Nanobody design against an HD domain-containing protein from Rhabditomorpha

The starting design is a nanobody (VHH) that sits against a largely helical patch of an HD domain-containing protein from Rhabditomorpha. All structures and effects here come from computational prediction and assessment of the interface, not from measurement.

Target sequence: MLQAIQEIASLVPVTVSGNQWVELWREYEAQKTLEAKVVKHLDKFDMIAQAYEYERKYGIDLSQFFESTKTVFTMAPFVTWDAELRKQRDEWLKRNRSVDE

Starting nanobody: QVQLQESGGGLVQAGGSLRLSCAASGTIYITLAEGWYRQAPGKEREFVATINMGGTTKYADSVKGRFTISRDNAKNTVYLQMNSLKPEDTAVYYCAVIGFSEAGSTRLKDYWGQGTQVTVSS

A model of the two together, with the target as the first chain:
Amino acid sequence: MLQAIQEIASLVPVTVSGNQWVELWREYEAQKTLEAKVVKHLDKFDMIAQAYEYERKYGIDLSQFFESTKTVFTMAPFVTWDAELRKQRDEWLKRNRSVDE
Amino acid sequence: QVQLQESGGGLVQAGGSLRLSCAASGTIYITLAEGWYRQAPGKEREFVATINMGGTTKYADSVKGRFTISRDNAKNTVYLQMNSLKPEDTAVYYCAVIGFSEAGSTRLKDYWGQGTQVTVSS
Repeated sequence: MLQAIQEIASLVPVTVSGNQWVELWREYEAQKTLEAKVVKHLDKFDMIAQAYEYERKYGIDLSQFFESTKTVFTMAPFVTWDAELRKQRDEWLKRNRSVDE
Repeated sequence: QVQLQESGGGLVQAGGSLRLSCAASGTIYITLAEGWYRQAPGKEREFVATINMGGTTKYADSVKGRFTISRDNAKNTVYLQMNSLKPEDTAVYYCAVIGFSEAGSTRLKDYWGQGTQVTVSS
């Protein structure tokens, strides 16, 4: 029985049976995996939000960056947040028709 | 560390031309865009022209048709060709690079040169 199971045992009430012990361990691991996914989505959303801020602040066109990142979000609420940010960007681009070659 | 050096500024008569250069040295992991900005005395720095990684350009309305931004990737240099110069174009011109400085970073950074003076006499 490895160190990881011993650490989890220190967090579980003494009266928990062996079957319940395994299920609590699985729930603990699922929570850590979810938290890691959330952190990754927050980082990626912050990145595209920064990109949009830089477009507005400096007048740059980051269209290739936005295209290459359009599929990186796979969980709520980030899918919705991404869609709303891109909708705002599309509206902003229409108002600022100064894209030149 | 990234260093940007502008050159090509100077004094020119109205109607004349200048070509500014911005040479980049040092390491940028991914460059998303480069651009030129200018600041006249007592005014805020203003957008002039940008070029993105795909070659798409944008210009301020005040310089369209007169200025052209271009990039030489082999020399890691961005240029601003300024034609039909007016006294209103008098400013310090700054180049900027926007991108990611490190692999795995989610933070965009903007890097700036020290500027080159352009003076257009009437």

Numbering is sequential along each chain, not by an antibody scheme. The binder's CDR3 lies along the target helix running from Asp43 to Tyr58, and framework residues Tyr37 and Trp112 also meet that last tyrosine. CDR1 and CDR2 cover the following stretch of the target, Gly59 to Phe65. Every change is made in the binder, on the running best.

The first step is A33D+T106I+L108R. Ala33 rests on the target's Ile60, Thr106 meets its Asp43 and Gln50, and Leu108 lies against its Gln50, Ala51 and Tyr54. After these changes, predicted affinity is lower, and the starting design stays. The variant cannot be placed reliably, so its contacts are unknown. Putting charges into two nonpolar contacts is a plausible cause.

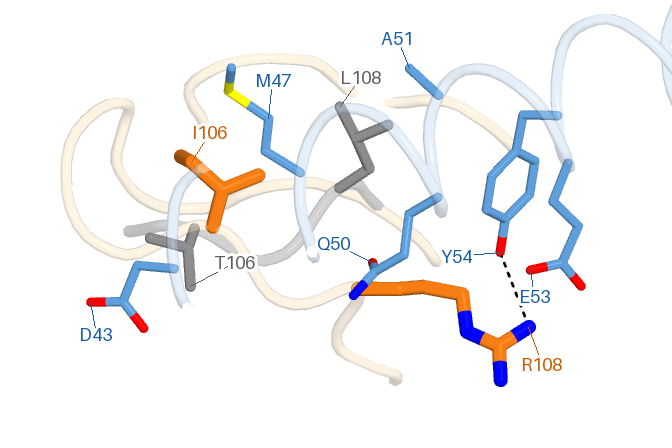
L108R and T106I near target Asp43, Met47, Gln50 and Tyr54, with old side chains gray, new ones orange and target residues blue. Each close-up shows one of several predicted models, with close polar atoms joined by dashes; only those that persist from model to model count as bonds in the text.

Next comes M53S+T56R in CDR2, where Met53 only grazes the target's Gln64 and Thr56 its Asp61. The mutant is predicted to bind more avidly and becomes the running best. Ser53 hydrogen-bonds to Gln64 and Arg56 forms a salt bridge with Asp61, while the binder's Arg107 loses its packing against target Gln50. Better polar pairing probably helps, though neither change can be credited alone.

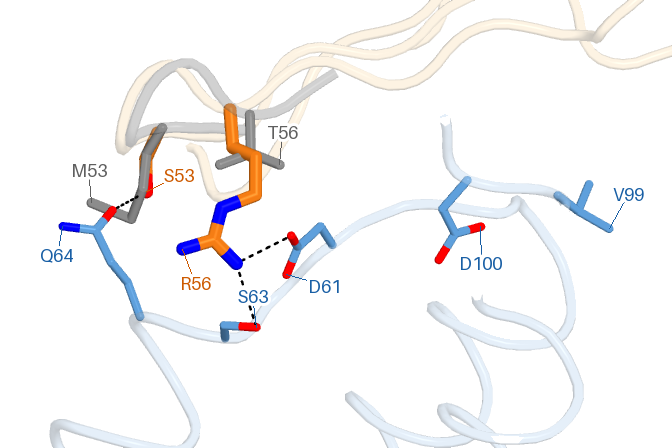
T56R and M53S beside target Asp61, Ser63 and Gln64.

K58R+K109Y replaces Lys58, which hydrogen-bonds to the backbone of target Gly59, and Lys109, which brushes target Tyr54. In this binder, the pair is a predicted improvement for binding and is carried forward. Arg58 keeps the hydrogen bond and leans on the target's Arg97 despite their like charges. Tyr109 remains peripheral, and Thr106 loses its backbone bond to target Gln50. Arginine's broad, flat end may add useful contact, but these shifts do not clearly explain the gain.

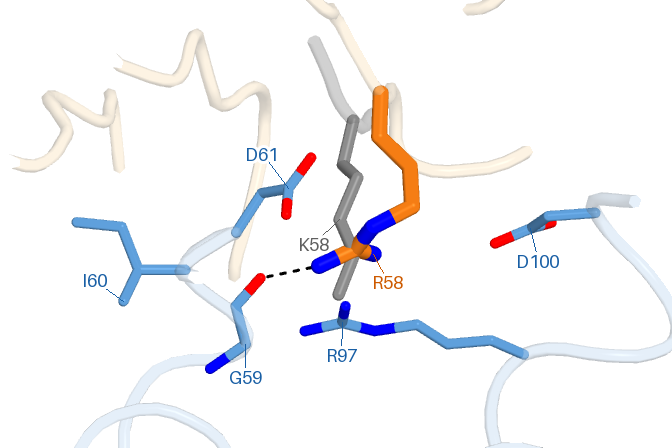
K58R with target Gly59, Asp61 and Arg97.

T50Y+I98K alters CDR2's Thr50, which sits on target Ile60, and CDR3's Ile98, which contacts both Ile60 and Tyr54. The pair comes out a heavy loser for predicted binding and is dropped. No reliable binding arrangement emerges. Tyrosine may be too large for this spot, and lysine would bring a charge into a hydrophobic cluster.

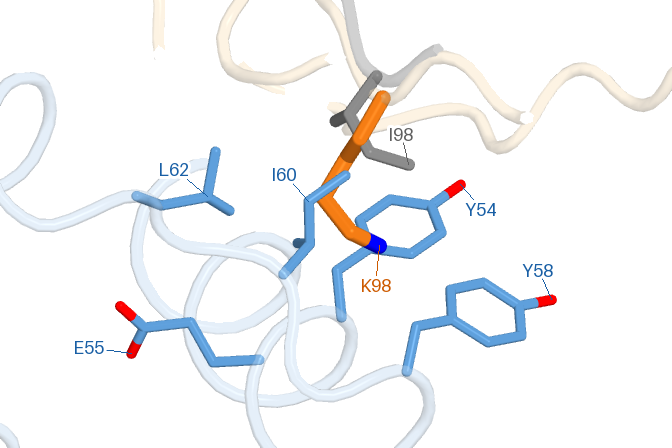
I98K, laid onto the earlier design's pose, among target Tyr54, Tyr58, Ile60 and Leu62.

In I30R+G99A+F100I, CDR1's Ile30 and CDR3's Gly99 have no consistent target contact, while Phe100 lies against target Met47 and Phe65. After these changes, predicted affinity is higher, and all three join the running best. Ile100 keeps the Met47 contact, Arg30 just reaches target Ser68, and Ala99 stays clear. Nearby, Ile98 gains target Leu62, Leu108 gains Met47, and Thr106 recovers its bond to Gln50. This suggests that CDR3 seats more snugly, though the contribution of each change is unresolved.

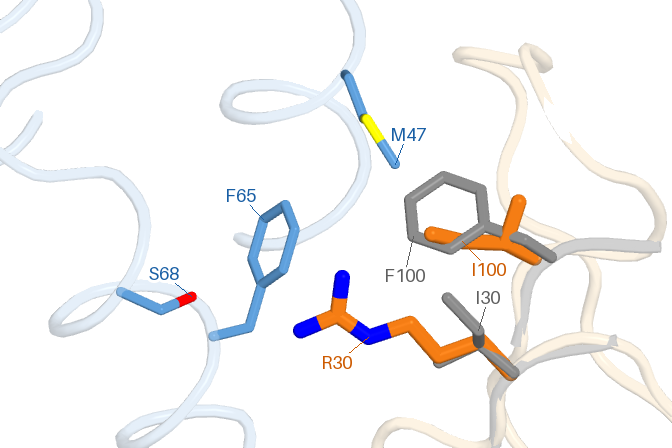
F100I and I30R with target Met47, Phe65 and Ser68.

T50V+N52D changes two polar CDR2 residues. Thr50 now touches target Ile60 and hydrogen-bonds to the backbone of Asp61, while Asn52 bonds to target Asp61 and Ser63. The mutant is expected to bind far less avidly and is set aside. Val50 retains only Ile60, Asp52 makes no lasting contact, and Arg58 leaves target Arg97 and Glu101. The likely reason is that valine has no hydroxyl to bond with, and aspartate trades a hydrogen-bond donor for a charge that repels Asp61.

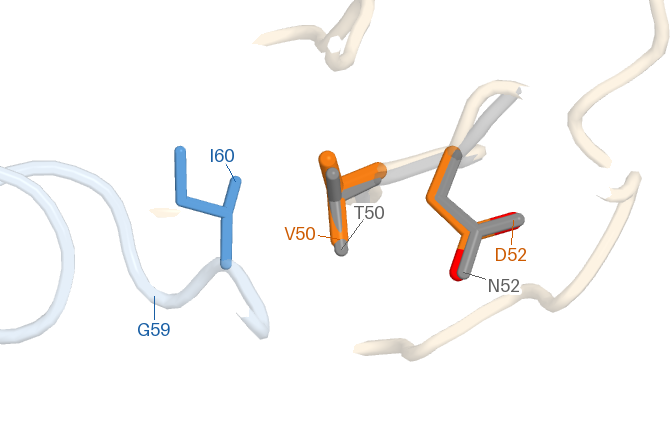
T50V and N52D near target Gly59 and Ile60, with the old binder laid onto the new pose.

E34D+A103R shortens Glu34, which skims target Ile60, and replaces CDR3's Ala103, which has no regular contact. The pair is neutral for predicted binding, so the running best stands. Asp34 skims Ile60 in the same way and Arg103 finds no partner, which probably explains the lack of effect.

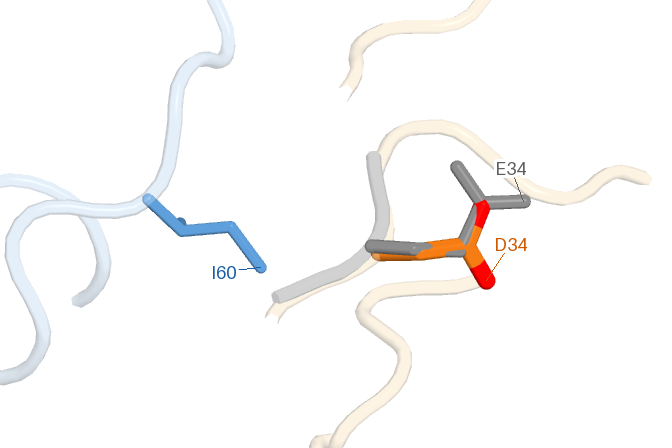
E34D next to target Ile60.

E34D+S101K pairs the same shortening with a change at Ser101, another CDR3 residue without a stable contact. This too counts as neutral for predicted binding and is not kept. Asp34 remains marginal, and Lys101 appears to place its charge where no target residue can use it.

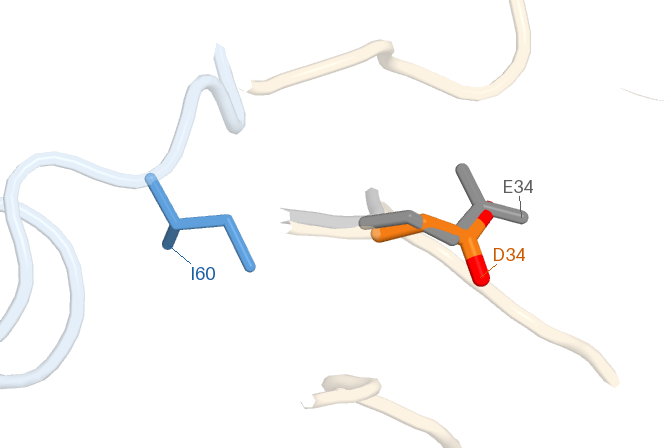
E34D and the nearby target residue Ile60.

E34W+I100Y+Y109I changes Glu34 at the edge of target Ile60, Ile100 on target Met47, and Tyr109 at the edge of target Tyr54. Afterward, predicted affinity is much lower, and the variant is discarded. Trp34 makes no consistent contact, Tyr100 meets Phe65 instead of Met47, and Ile109 stays peripheral. The binder's Arg107 gains a salt bridge to target Asp46, but Thr50 and Asn52 lose their bonds to Asp61. The bulkier side chains may shift the binder enough to loosen CDR2.

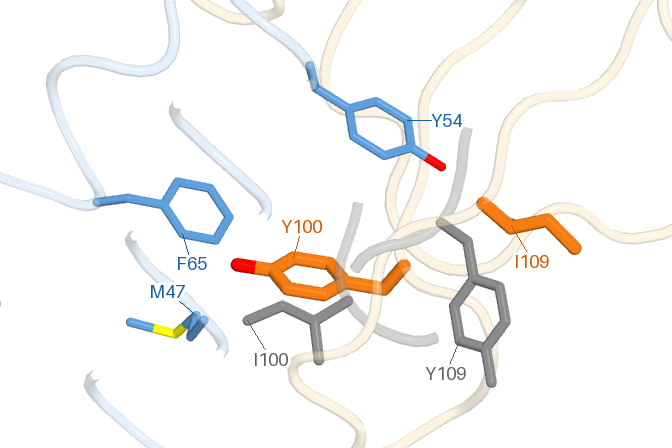
I100Y and Y109I with target Met47, Tyr54 and Phe65.

In T106I+R107S, Thr106 starts out against target Asp43 and Met47, with a backbone bond to Gln50, which Arg107 touches only lightly. The mutant should bind less avidly than the running best, by prediction, and is dropped. Ile106 keeps Asp43 and the bond but loses Met47, Ser107 makes only glancing contacts, and Ile98 loses target Tyr58. CDR3 seems to fit the helix less closely.

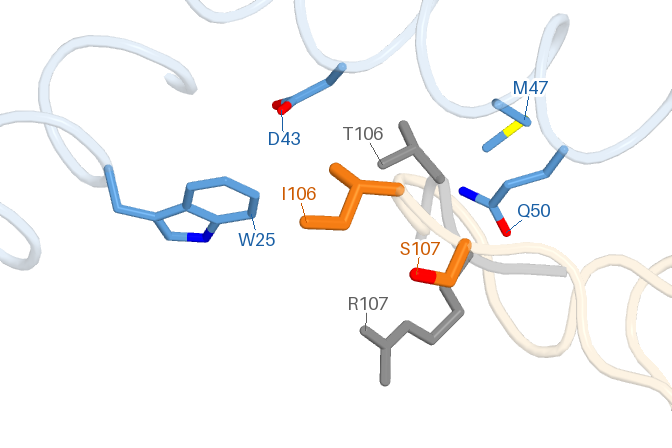
T106I and R107S near target Asp43, Met47 and Gln50.

T31I+E34D lies in CDR1, where Thr31 has no steady partner and Glu34 brushes target Ile60. It is a neutral change for predicted binding and is not adopted. Ile31 also stays off the target and Asp34 remains marginal. Arg58 loses target Glu101, apparently at little cost.

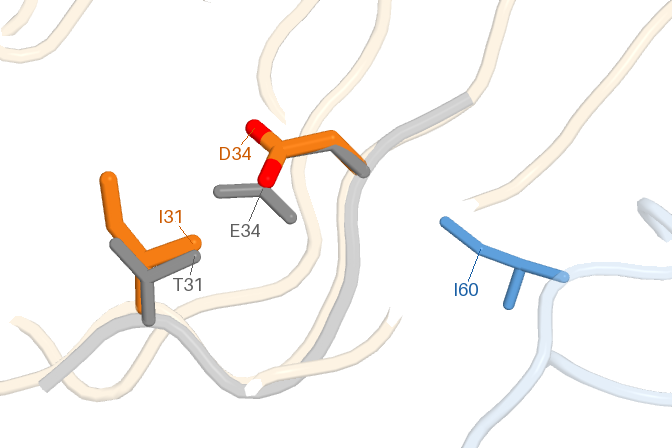
E34D and T31I, with target Ile60.

T31I+S101K combines changes at Thr31 and Ser101, neither of which holds the target. The prediction rates it neutral for binding, leaving the running best in place. Neither new side chain engages the target, so both positions seem to lie outside the working interface.

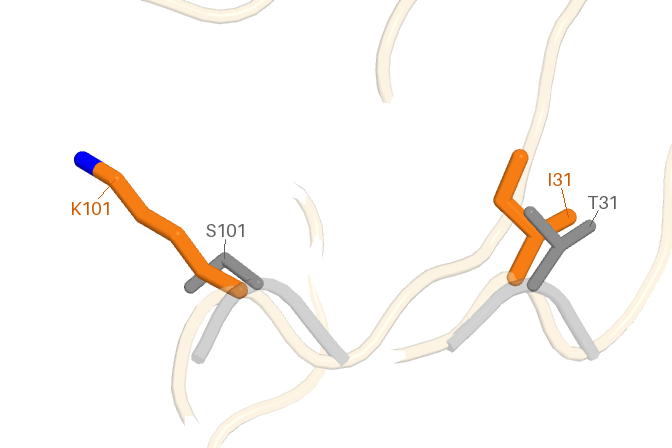
T31I and S101K, with no target residue close enough to be drawn.

E34L+L108R replaces the marginal Glu34 and Leu108, which nestles among target Met47, Gln50, Ala51 and Tyr54. After these changes, predicted affinity is far lower, and both are discarded. As with the earlier variant carrying L108R, no dependable placement is found. A long, charged side chain probably suits this mostly nonpolar site poorly, although E34L may contribute.

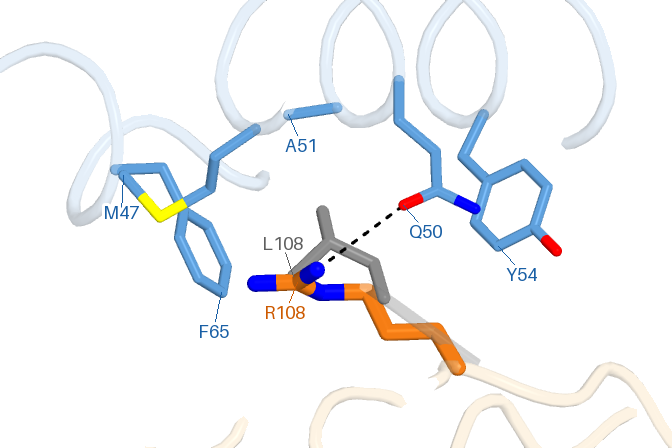
L108R among target Met47, Gln50, Ala51, Tyr54 and Phe65.

G54D+Y109S changes two light contacts, Gly54 with target Gln64 and Tyr109 with target Tyr54. The mutant is predicted to bind less avidly and is not kept. Asp54 has no stable contact, while Ser109 still grazes Tyr54. Thr50 loses its bond to target Asp61 and Asn52 switches to that residue's backbone. New contacts from Arg107 to target Asp46 and Leu108 to target Phe65 do not compensate. An added negative charge in CDR2 may disturb its hold on the acidic Asp61.

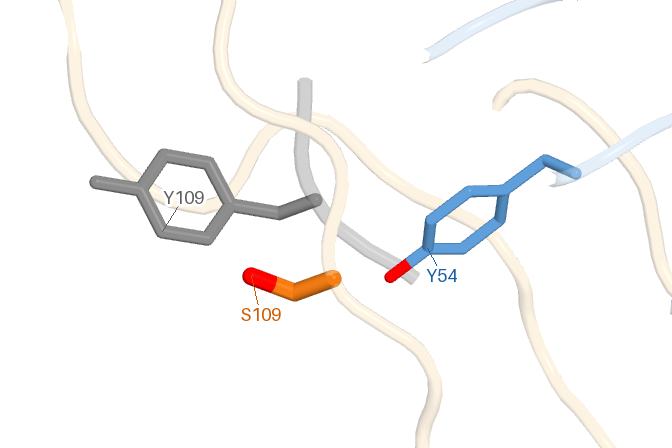
Y109S beside target Tyr54.

N52D+R58Q replaces Asn52, bonded to target Asp61 and Ser63, and Arg58, which contacts target Gly59, Arg97 and Glu101. The pair is a large predicted setback for binding and is dropped. The complex cannot be modelled with confidence. Both variants carrying N52D fare badly, consistent with repulsion from Asp61, though that change is never tested alone.

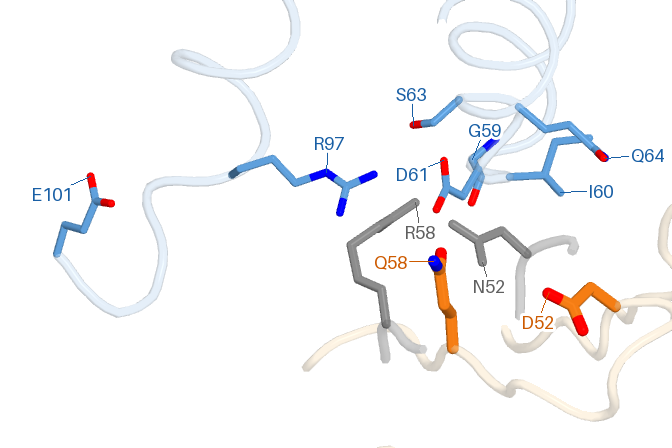
R58Q and N52D near target Gly59, Asp61, Ser63 and Arg97.

G54A+L108A enlarges Gly54, beside target Gln64, and trims Leu108, which contacts target Met47, Gln50, Ala51 and Tyr54. It is a major loser for predicted binding, and the running best stands. Ala54 still only grazes Gln64. Ala108 makes backbone hydrogen bonds but none of leucine's side-chain contacts, while Leu32 loses target Leu62 and Thr50 its bond to Asp61. The missing hydrophobic bulk is the likeliest cause.

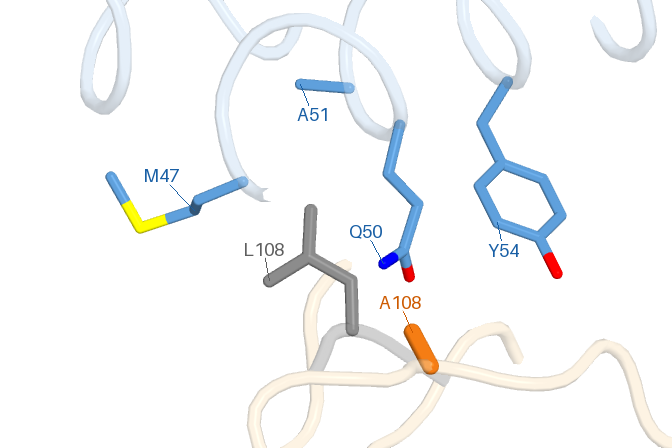
L108A with target Met47, Gln50, Ala51 and Tyr54.

G54A+R56S again replaces Gly54 next to target Gln64, along with Arg56, which by now only skirts target Asp61, Ser63 and Glu101. Predicted affinity is about the same, and the pair is not adopted. Ala54 rests against Gln64 and Ser56 brushes Asp61. Arg56 therefore seems dispensable here, and the tolerance of G54A points to L108A as the main problem in the previous step.

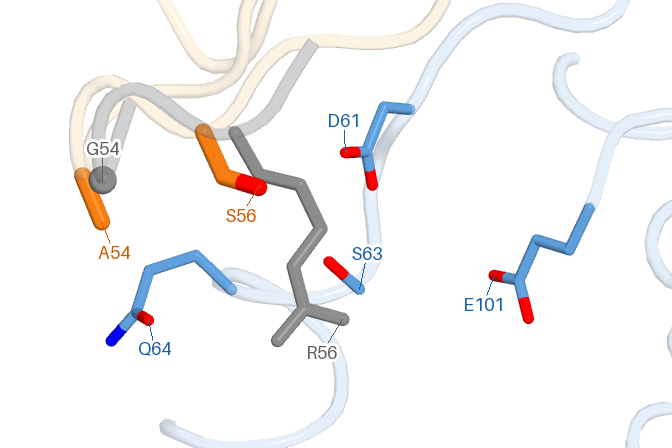
R56S and G54A near target Asp61, Ser63, Gln64 and Glu101.

The overall best carries I30R+M53S+T56R+K58R+G99A+F100I+K109Y. It is predicted to bind far better than the starting design, with moderate confidence in the modelled interface.

Final nanobody: QVQLQESGGGLVQAGGSLRLSCAASGTIYRTLAEGWYRQAPGKEREFVATINSGGRTRYADSVKGRFTISRDNAKNTVYLQMNSLKPEDTAVYYCAVIAISEAGSTRLYDYWGQGTQVTVSS

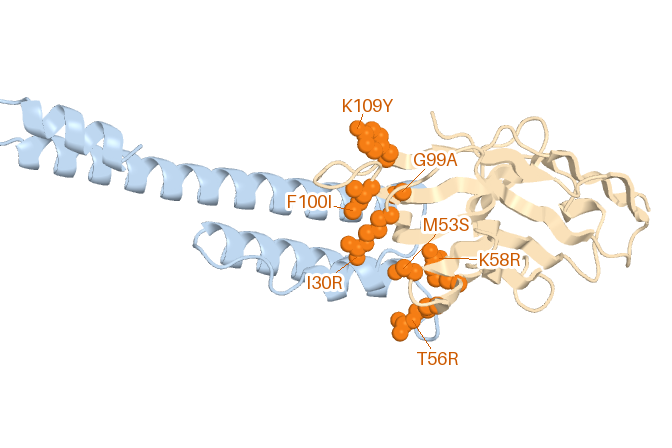
The final complex, with the target pale blue, the binder pale orange and side chains that differ from the start as orange spheres.

The predictions favor a binder that covers the target's nonpolar patch of Met47, Ala51, Tyr54, Ile60 and Leu62 with aliphatic side chains: leucine at 108, isoleucine at 98 and 100, and Leu32 and Ala33 alongside. Thr106 and Leu108 add backbone bonds to target Gln50, while Asp110, Tyr37 and Trp112 hold target Tyr58, with Asp110 also bonding to Tyr54. Around target Asp61, the predictions favor small, uncharged hydrogen-bond donors, Thr50 and Asn52, with Arg58 reaching the backbone of target Gly59.

Since the changes come in groups, the cautions are inferences. They are to avoid charge at binder positions 33, 98 and 108, a truncated side chain at 108, acidic residues at 52 and 54, loss of the small hydroxyl side chain at 50, and large hydrophobic residues at 34. Positions 31, 101 and 103 tolerate the substitutions tried but offer no predicted gain.